# Designing a minibinder against a DUF1554 protein

A phenylalanine on a β-strand stands out at this site on the DUF1554 domain-containing protein of *Bacteriovorax stolpii*, and side chains from several parts of a 74-residue starting binder gather around it. Every structure and every change in binding described here is computed, by a model that scores predicted interfaces, and none is measured.

Target sequence: MRDLKMKFSHILTLTFFLTLLSCGQSDGVAPGAGSSSTPLKLFVTSSTTTGNIGGIVAADSLCMADSNYPGSGVYKALIVDGSNRVACSSANCSGGSSEHVDWVLRANTQYQRVSDGATVGTTNANGIFSFPLTNSLDASYTYWLFTGLTANWITNTGDCTNWSSTGGFGGFGLGDKTTIEAVYSNNGSCSTSVKLICVEQ

Starting binder: MKKLKDDTLYKAKIKDGGKEKTYFAFQNPNDPDMYDFLRIDENGELVRAIVKKEEAEKIIEKALELEVIFTKAR

That phenylalanine is target F169. Binder residues I14, D16, Y23, F37, A49, V51 and I59 all meet it, and D16 hydrogen-bonds to its backbone. The binder's strand 4 runs alongside target N186 to S189, with R48 and I50 making backbone hydrogen bonds to N187. Binder M34 rests against target W144, and binder E55 hydrogen-bonds to target S191.

Each variant is made from the best design so far, the incumbent, and compared with it.

## Variant 1

What does V51→A + I59→V do to the starting binder?

Computed binding goes up sharply. Binder V51, in strand 4, lay against target F169, G188 and S189, and I59, in helix 1, against F169. Their smaller replacements make only glancing contact, A51 with W144 and S189, and V59 with F169 and S189.

The pose shifts. Binder R48 loses its backbone bond to target N187, but I50 gains one to S189 and settles against W144 and F172. Removing bulk plausibly lets strand 4 seat better, though neither edit can be credited alone. Both are carried forward in the new incumbent.

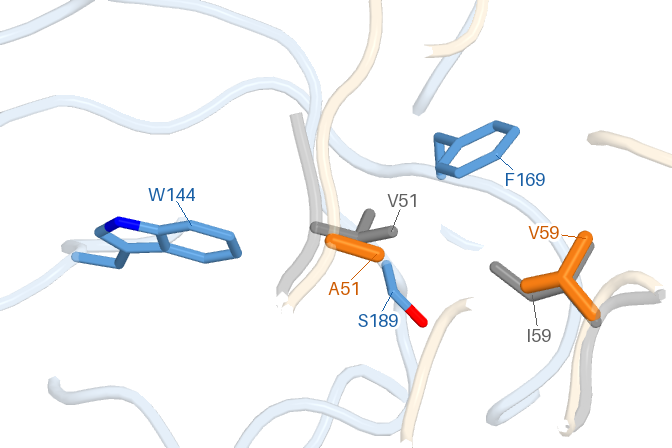
V51→A + I59→V near target W144, F169 and S189, with the old binder laid onto the new pose, old side chains gray, new ones orange and target residues blue. Throughout, dashed lines are the polar contacts of just the one model drawn; only those that persist from model to model count as bonds in the text.

## Variant 2

How does L9→F + Y23→K compare?

It is far inferior by the score, and the model cannot place it reliably. Binder Y23, in strand 2, set its ring against target F169, and a flexible, charged lysine is probably a poor substitute. L9, in strand 1, had no lasting target contact, although a larger residue there could disturb the fold. The incumbent stays.

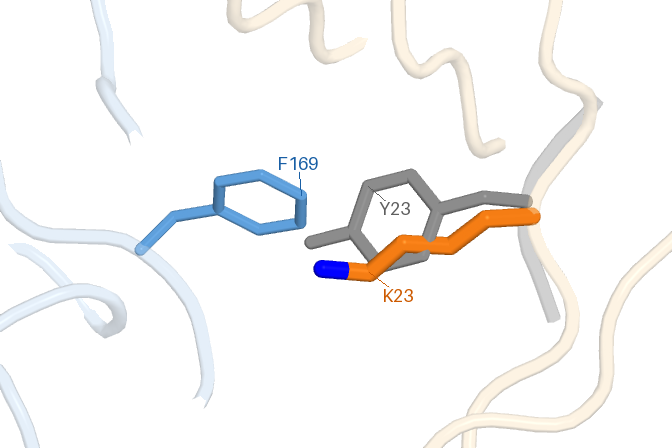
Y23→K beside target F169, with the variant laid onto the earlier pose.

## Variant 3

What follows from A49→L + E55→S?

The pair is predicted to diminish binding greatly, leaving no dependable pose. Binder A49 fits against target F169 and N187, where leucine may be too large. Serine is probably too short to reproduce the hydrogen bond and close contact between binder E55, in helix 1, and target S191. Neither edit is kept.

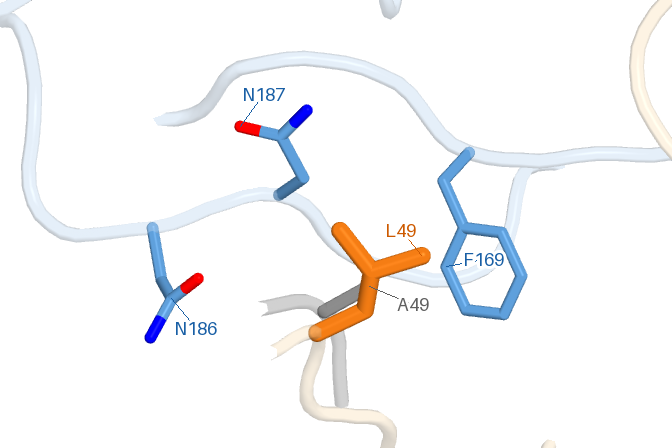
A49→L among target F169, N186 and N187.

## Variant 4

Where does Y23→F + F37→G leave the design?

Computed binding falls steeply, and the pose becomes uncertain. Both binder residues touched target F169. Position 23 keeps its ring and loses only a hydroxyl, whereas position 37 loses its whole side chain. Glycine is the likelier culprit, since it removes hydrophobic cover and tends to destabilize a strand. The incumbent stands.

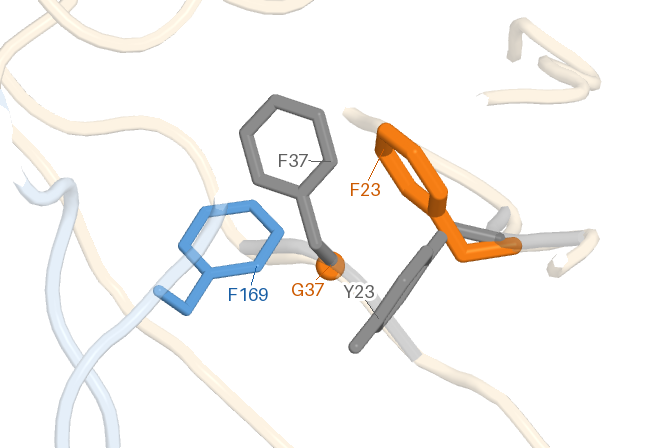
Y23→F + F37→G around target F169, with the variant laid onto the earlier pose.

## Variant 5

What is the effect of D16→T + F70→E?

The variant is much inferior by the score, with no trustworthy placement, and is dropped. Binder D16 lay against target G168 and hydrogen-bonded to the backbone of F169, a geometry that threonine may not match. Binder F70, in strand 5, had no regular target contact, but exchanging its ring for a charge could weaken the fold.

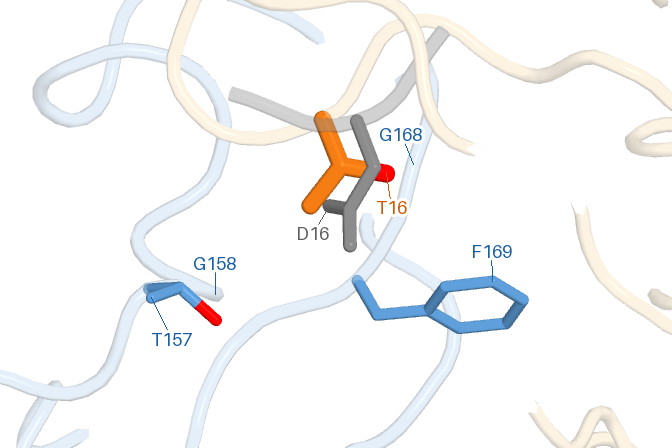
D16→T near target T157, G158, G168 and F169.

## Variant 6

How does the binder respond to N28→R + I50→L?

Computed binding goes down. Binder L50 keeps isoleucine's contacts with target W144, F172 and N186 and its backbone bonds to N187 and S189, and R48 even regains its backbone bond to N187. Binder loop position 28 stays clear of the target. The contacts do not explain the decline, though leucine generally suits strands less well than isoleucine. The incumbent holds.

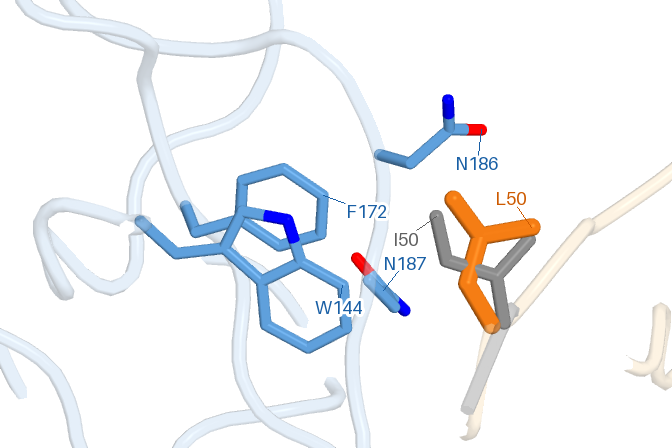
I50→L among target W144, F172, N186 and N187.

## Variant 7

What comes of L9→V + N28→D?

Computed binding is essentially unchanged. Neither binder position has a persistent target contact before or after, which fits a tolerance for modest changes away from the interface. The edits are not adopted.

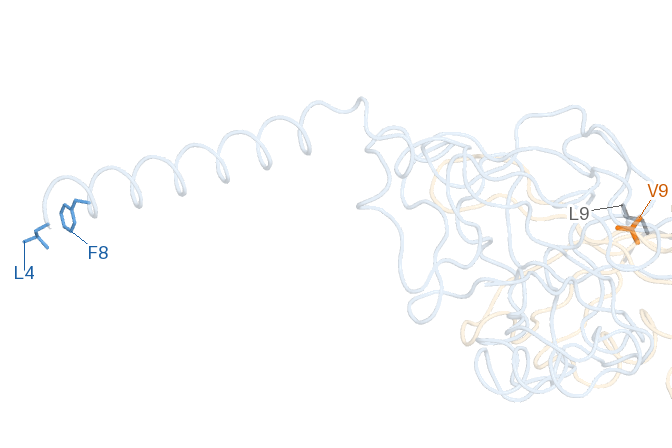
L9→V with target L4 and F8.

## Variant 8

How does K21→A + M34→Q fare?

These edits are predicted to diminish binding and are discarded. Binder K21, in strand 2, grazed target T157, and M34, in strand 3, grazed W144. Both contacts disappear. Methionine's nonpolar chain may suit tryptophan better than a polar amide does, but either loss could be responsible.

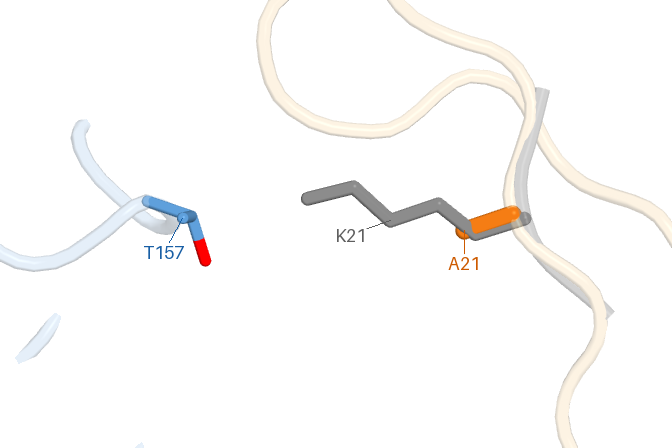
K21→A near target T157.

## Variant 9

What happens with F26→A + A49→L?

Computed binding drops a long way, and no convincing pose emerges. Leucine again replaces binder A49 beside target F169 and N187, so crowding is a reasonable suspicion. Binder F26, in strand 2, had no stable target contact, but losing its ring could also undermine the fold. The incumbent remains.

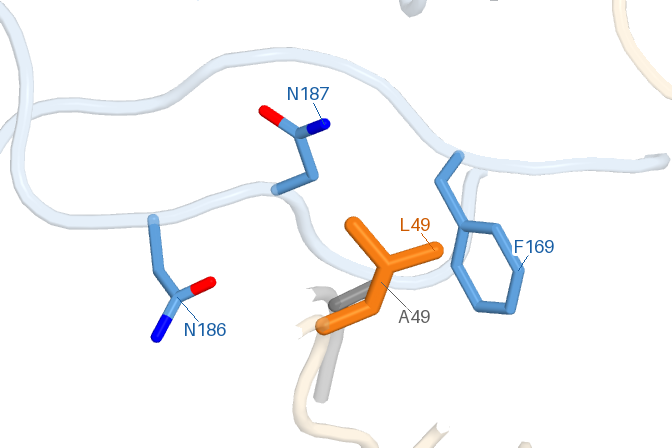
A49→L beside target F169, N186 and N187, with the variant laid onto the earlier pose.

## Variant 10

What does A49→V + E55→D bring?

By the score it is far inferior, and its position on the target is unresolved. Even valine may be too bulky for binder position 49, against target F169 and N187. Aspartate retains the charge of binder E55 but is one carbon shorter, and may not reach target S191. Both edits are set aside.

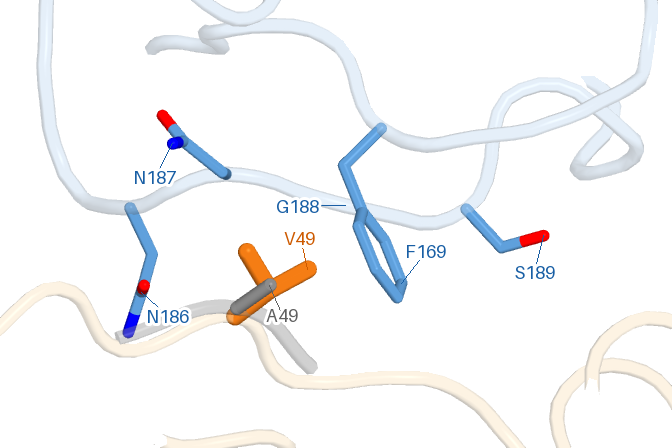
A49→V near target F169 and N186 to S189, with the variant laid onto the earlier pose.

## Variant 11

How does F70→P + K72→R affect the design?

Computed binding goes down, so the incumbent stays. Neither binder position consistently touches the target in either design, and the contacts offer no explanation. Proline lacks the backbone NH used in strand pairing, so it may disturb strand 5. Loop position 72 keeps its positive charge.

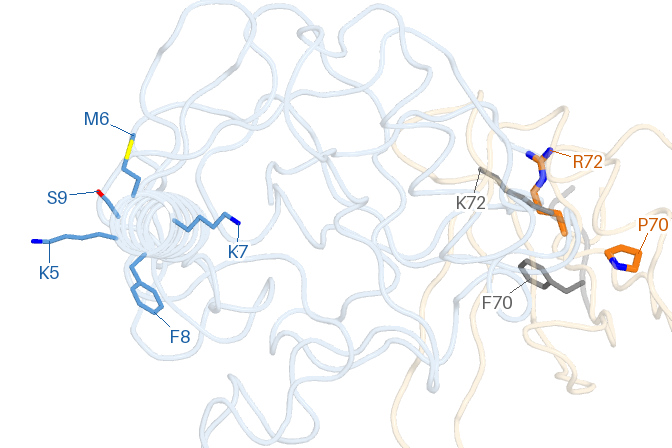
F70→P + K72→R with target K5, M6, K7, F8 and S9.

## Variant 12

What results from R39→K + E55→F?

The model predicts greatly diminished binding and finds no reliable arrangement. Binder R39, in strand 3, only brushed target T157, and lysine preserves its charge. The more drastic edit is at binder E55, where a phenyl ring cannot hydrogen-bond to target S191. Neither is retained.

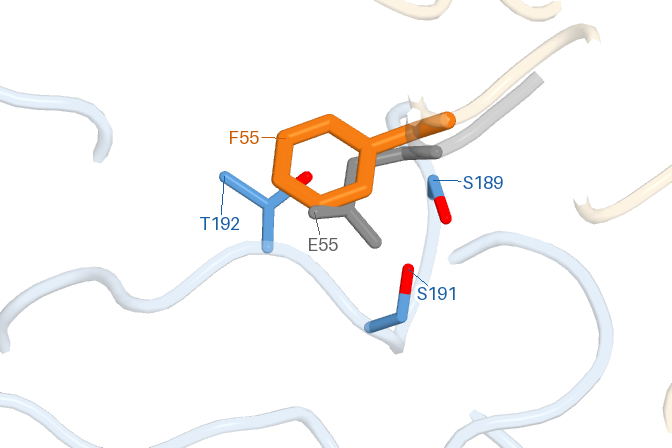
E55→F near target S189, S191 and T192.

## Variant 13

Where does R48→D + K58→Y stand against the incumbent?

The two are about level by the score. Binder R48 skimmed target N186 and N187, while D48 hydrogen-bonds to N186. In helix 1, Y58 rests against target S191, which K58 only grazed. The pose shifts, and the new contacts bring no clear predicted gain, so the incumbent is kept.

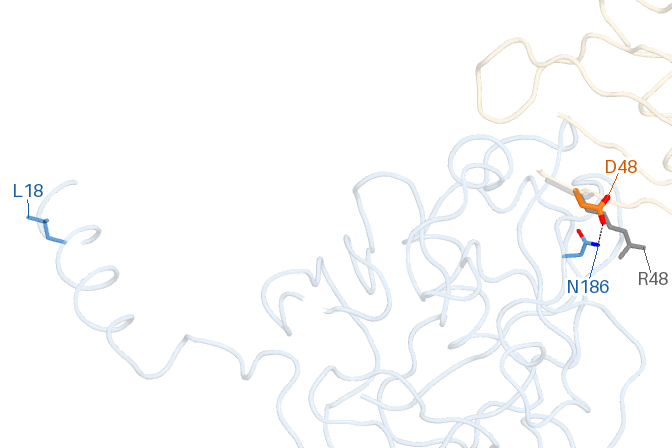
R48→D with target L18 and N186.

## Variant 14

How does K15→E + R48→E turn out?

This pair is predicted to boost binding. Binder E48 lies against target N186 and makes a backbone hydrogen bond to N187, both of which arginine only skimmed. In strand 1, binder E15 lightly touches target G167 as well as the G168 that lysine brushed.

Glutamate may fit better beside the target strand, or the move toward negative charge may help, although D48 brought no gain in its own pairing. The credit cannot be divided, and both edits enter the new incumbent.

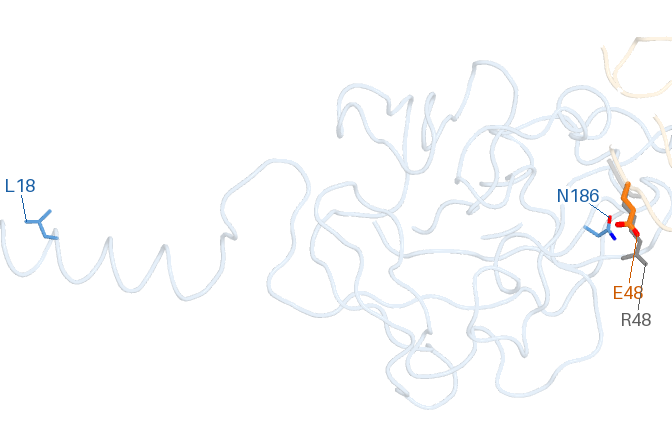
R48→E with target L18 and N186.

## Variant 15

What does F37→H + I50→L change?

Computed binding goes down heavily, and the model settles on no pose. Histidine puts a smaller, more polar ring where binder F37 met target F169. Leucine at binder position 50 preserved its contacts in variant 6, with a milder decline, which casts more suspicion on histidine without isolating it. The incumbent stands.

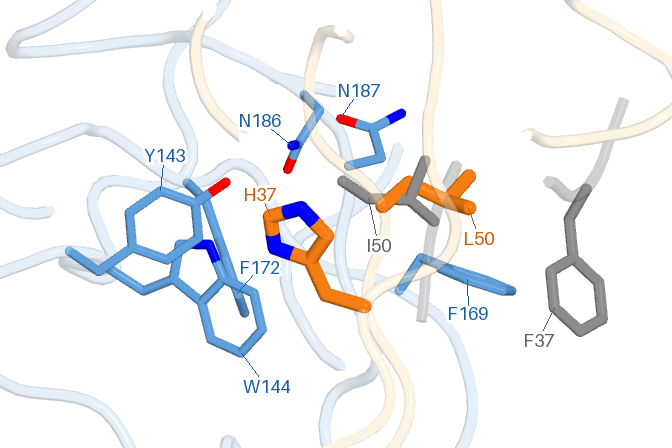
F37→H + I50→L among target Y143, W144, F169, F172, N186 and N187.

## Variant 16

What is the outcome of I50→S + E55→S?

The variant is far inferior by the score and cannot be placed with confidence. Serine lacks the hydrophobic surface that binder I50 offered target W144 and F172, and the reach that binder E55 had toward target S191. Two anchors are probably weakened at once, and neither edit is kept.

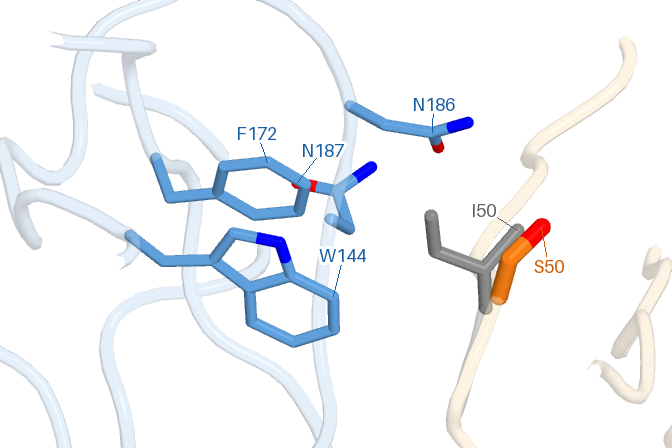
I50→S near target W144, F172, N186 and N187, with the variant laid onto the earlier pose.

## Variant 17

How does F37→L + E48→D perform?

It is predicted to diminish binding severely, with no credible pose. Leucine keeps binder position 37 hydrophobic but presents no ring to target F169. Aspartate shortens binder E48, which lay against target N186. Since D48 was tolerated in variant 13, albeit in a different background, the lost ring is the stronger suspect. The incumbent stays.

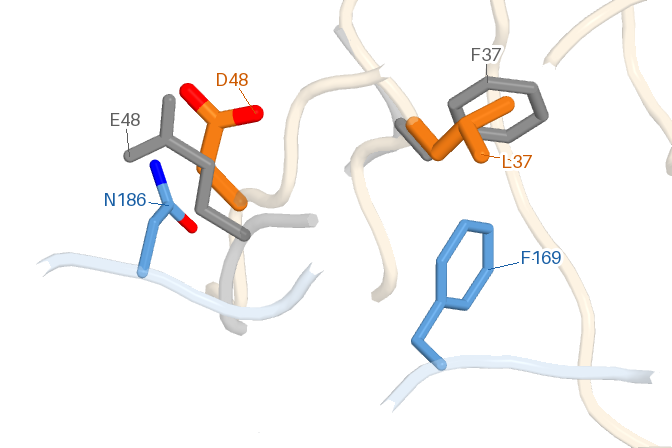
F37→L + E48→D near target F169 and N186, with the variant laid onto the earlier pose.

## The resulting design

Variant 14 is the best overall, carrying K15→E + R48→E + V51→A + I59→V. Its computed binding is far above that of the start, and its interface is predicted with confidence.

Final binder: MKKLKDDTLYKAKIEDGGKEKTYFAFQNPNDPDMYDFLRIDENGELVEAIAKKEEAEKVIEKALELEVIFTKAR

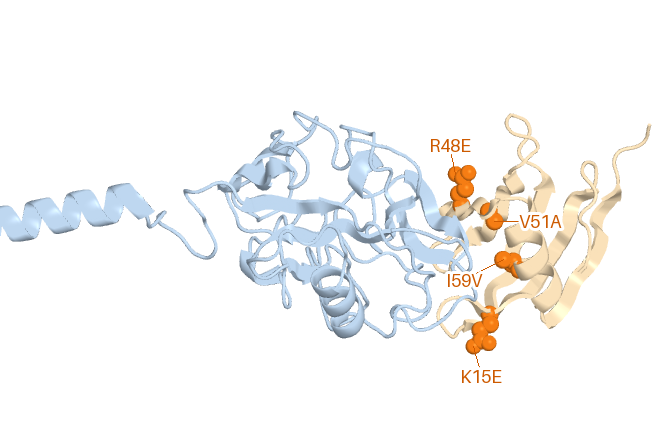
The whole final complex, with the target pale blue, the binder pale orange and side chains that differ from the start as orange spheres.

## What this target wants

The predictions favor a close hydrophobic surround for target F169, built from binder I14, aromatic Y23 and F37, and a small A49, with D16 hydrogen-bonding to the target backbone. They also favor binder strand 4 pairing with target N187 and S189, while I50 presents a branched hydrocarbon to W144 and F172. Binder M34 adds nonpolar contact with W144, and E55 supplies a long polar side chain for target S191.

The modelled gains come from smaller side chains at binder positions 51 and 59 together, and from glutamates at 15 and 48 together.

The predictions argue against enlarging binder A49, replacing F37 or E55, making position 50 small and polar, or stripping the ring from position 23. Removing F26 or F70 also looks risky, perhaps because they support the fold. Every edit came with a partner, so each of these single-position preferences remains an inference.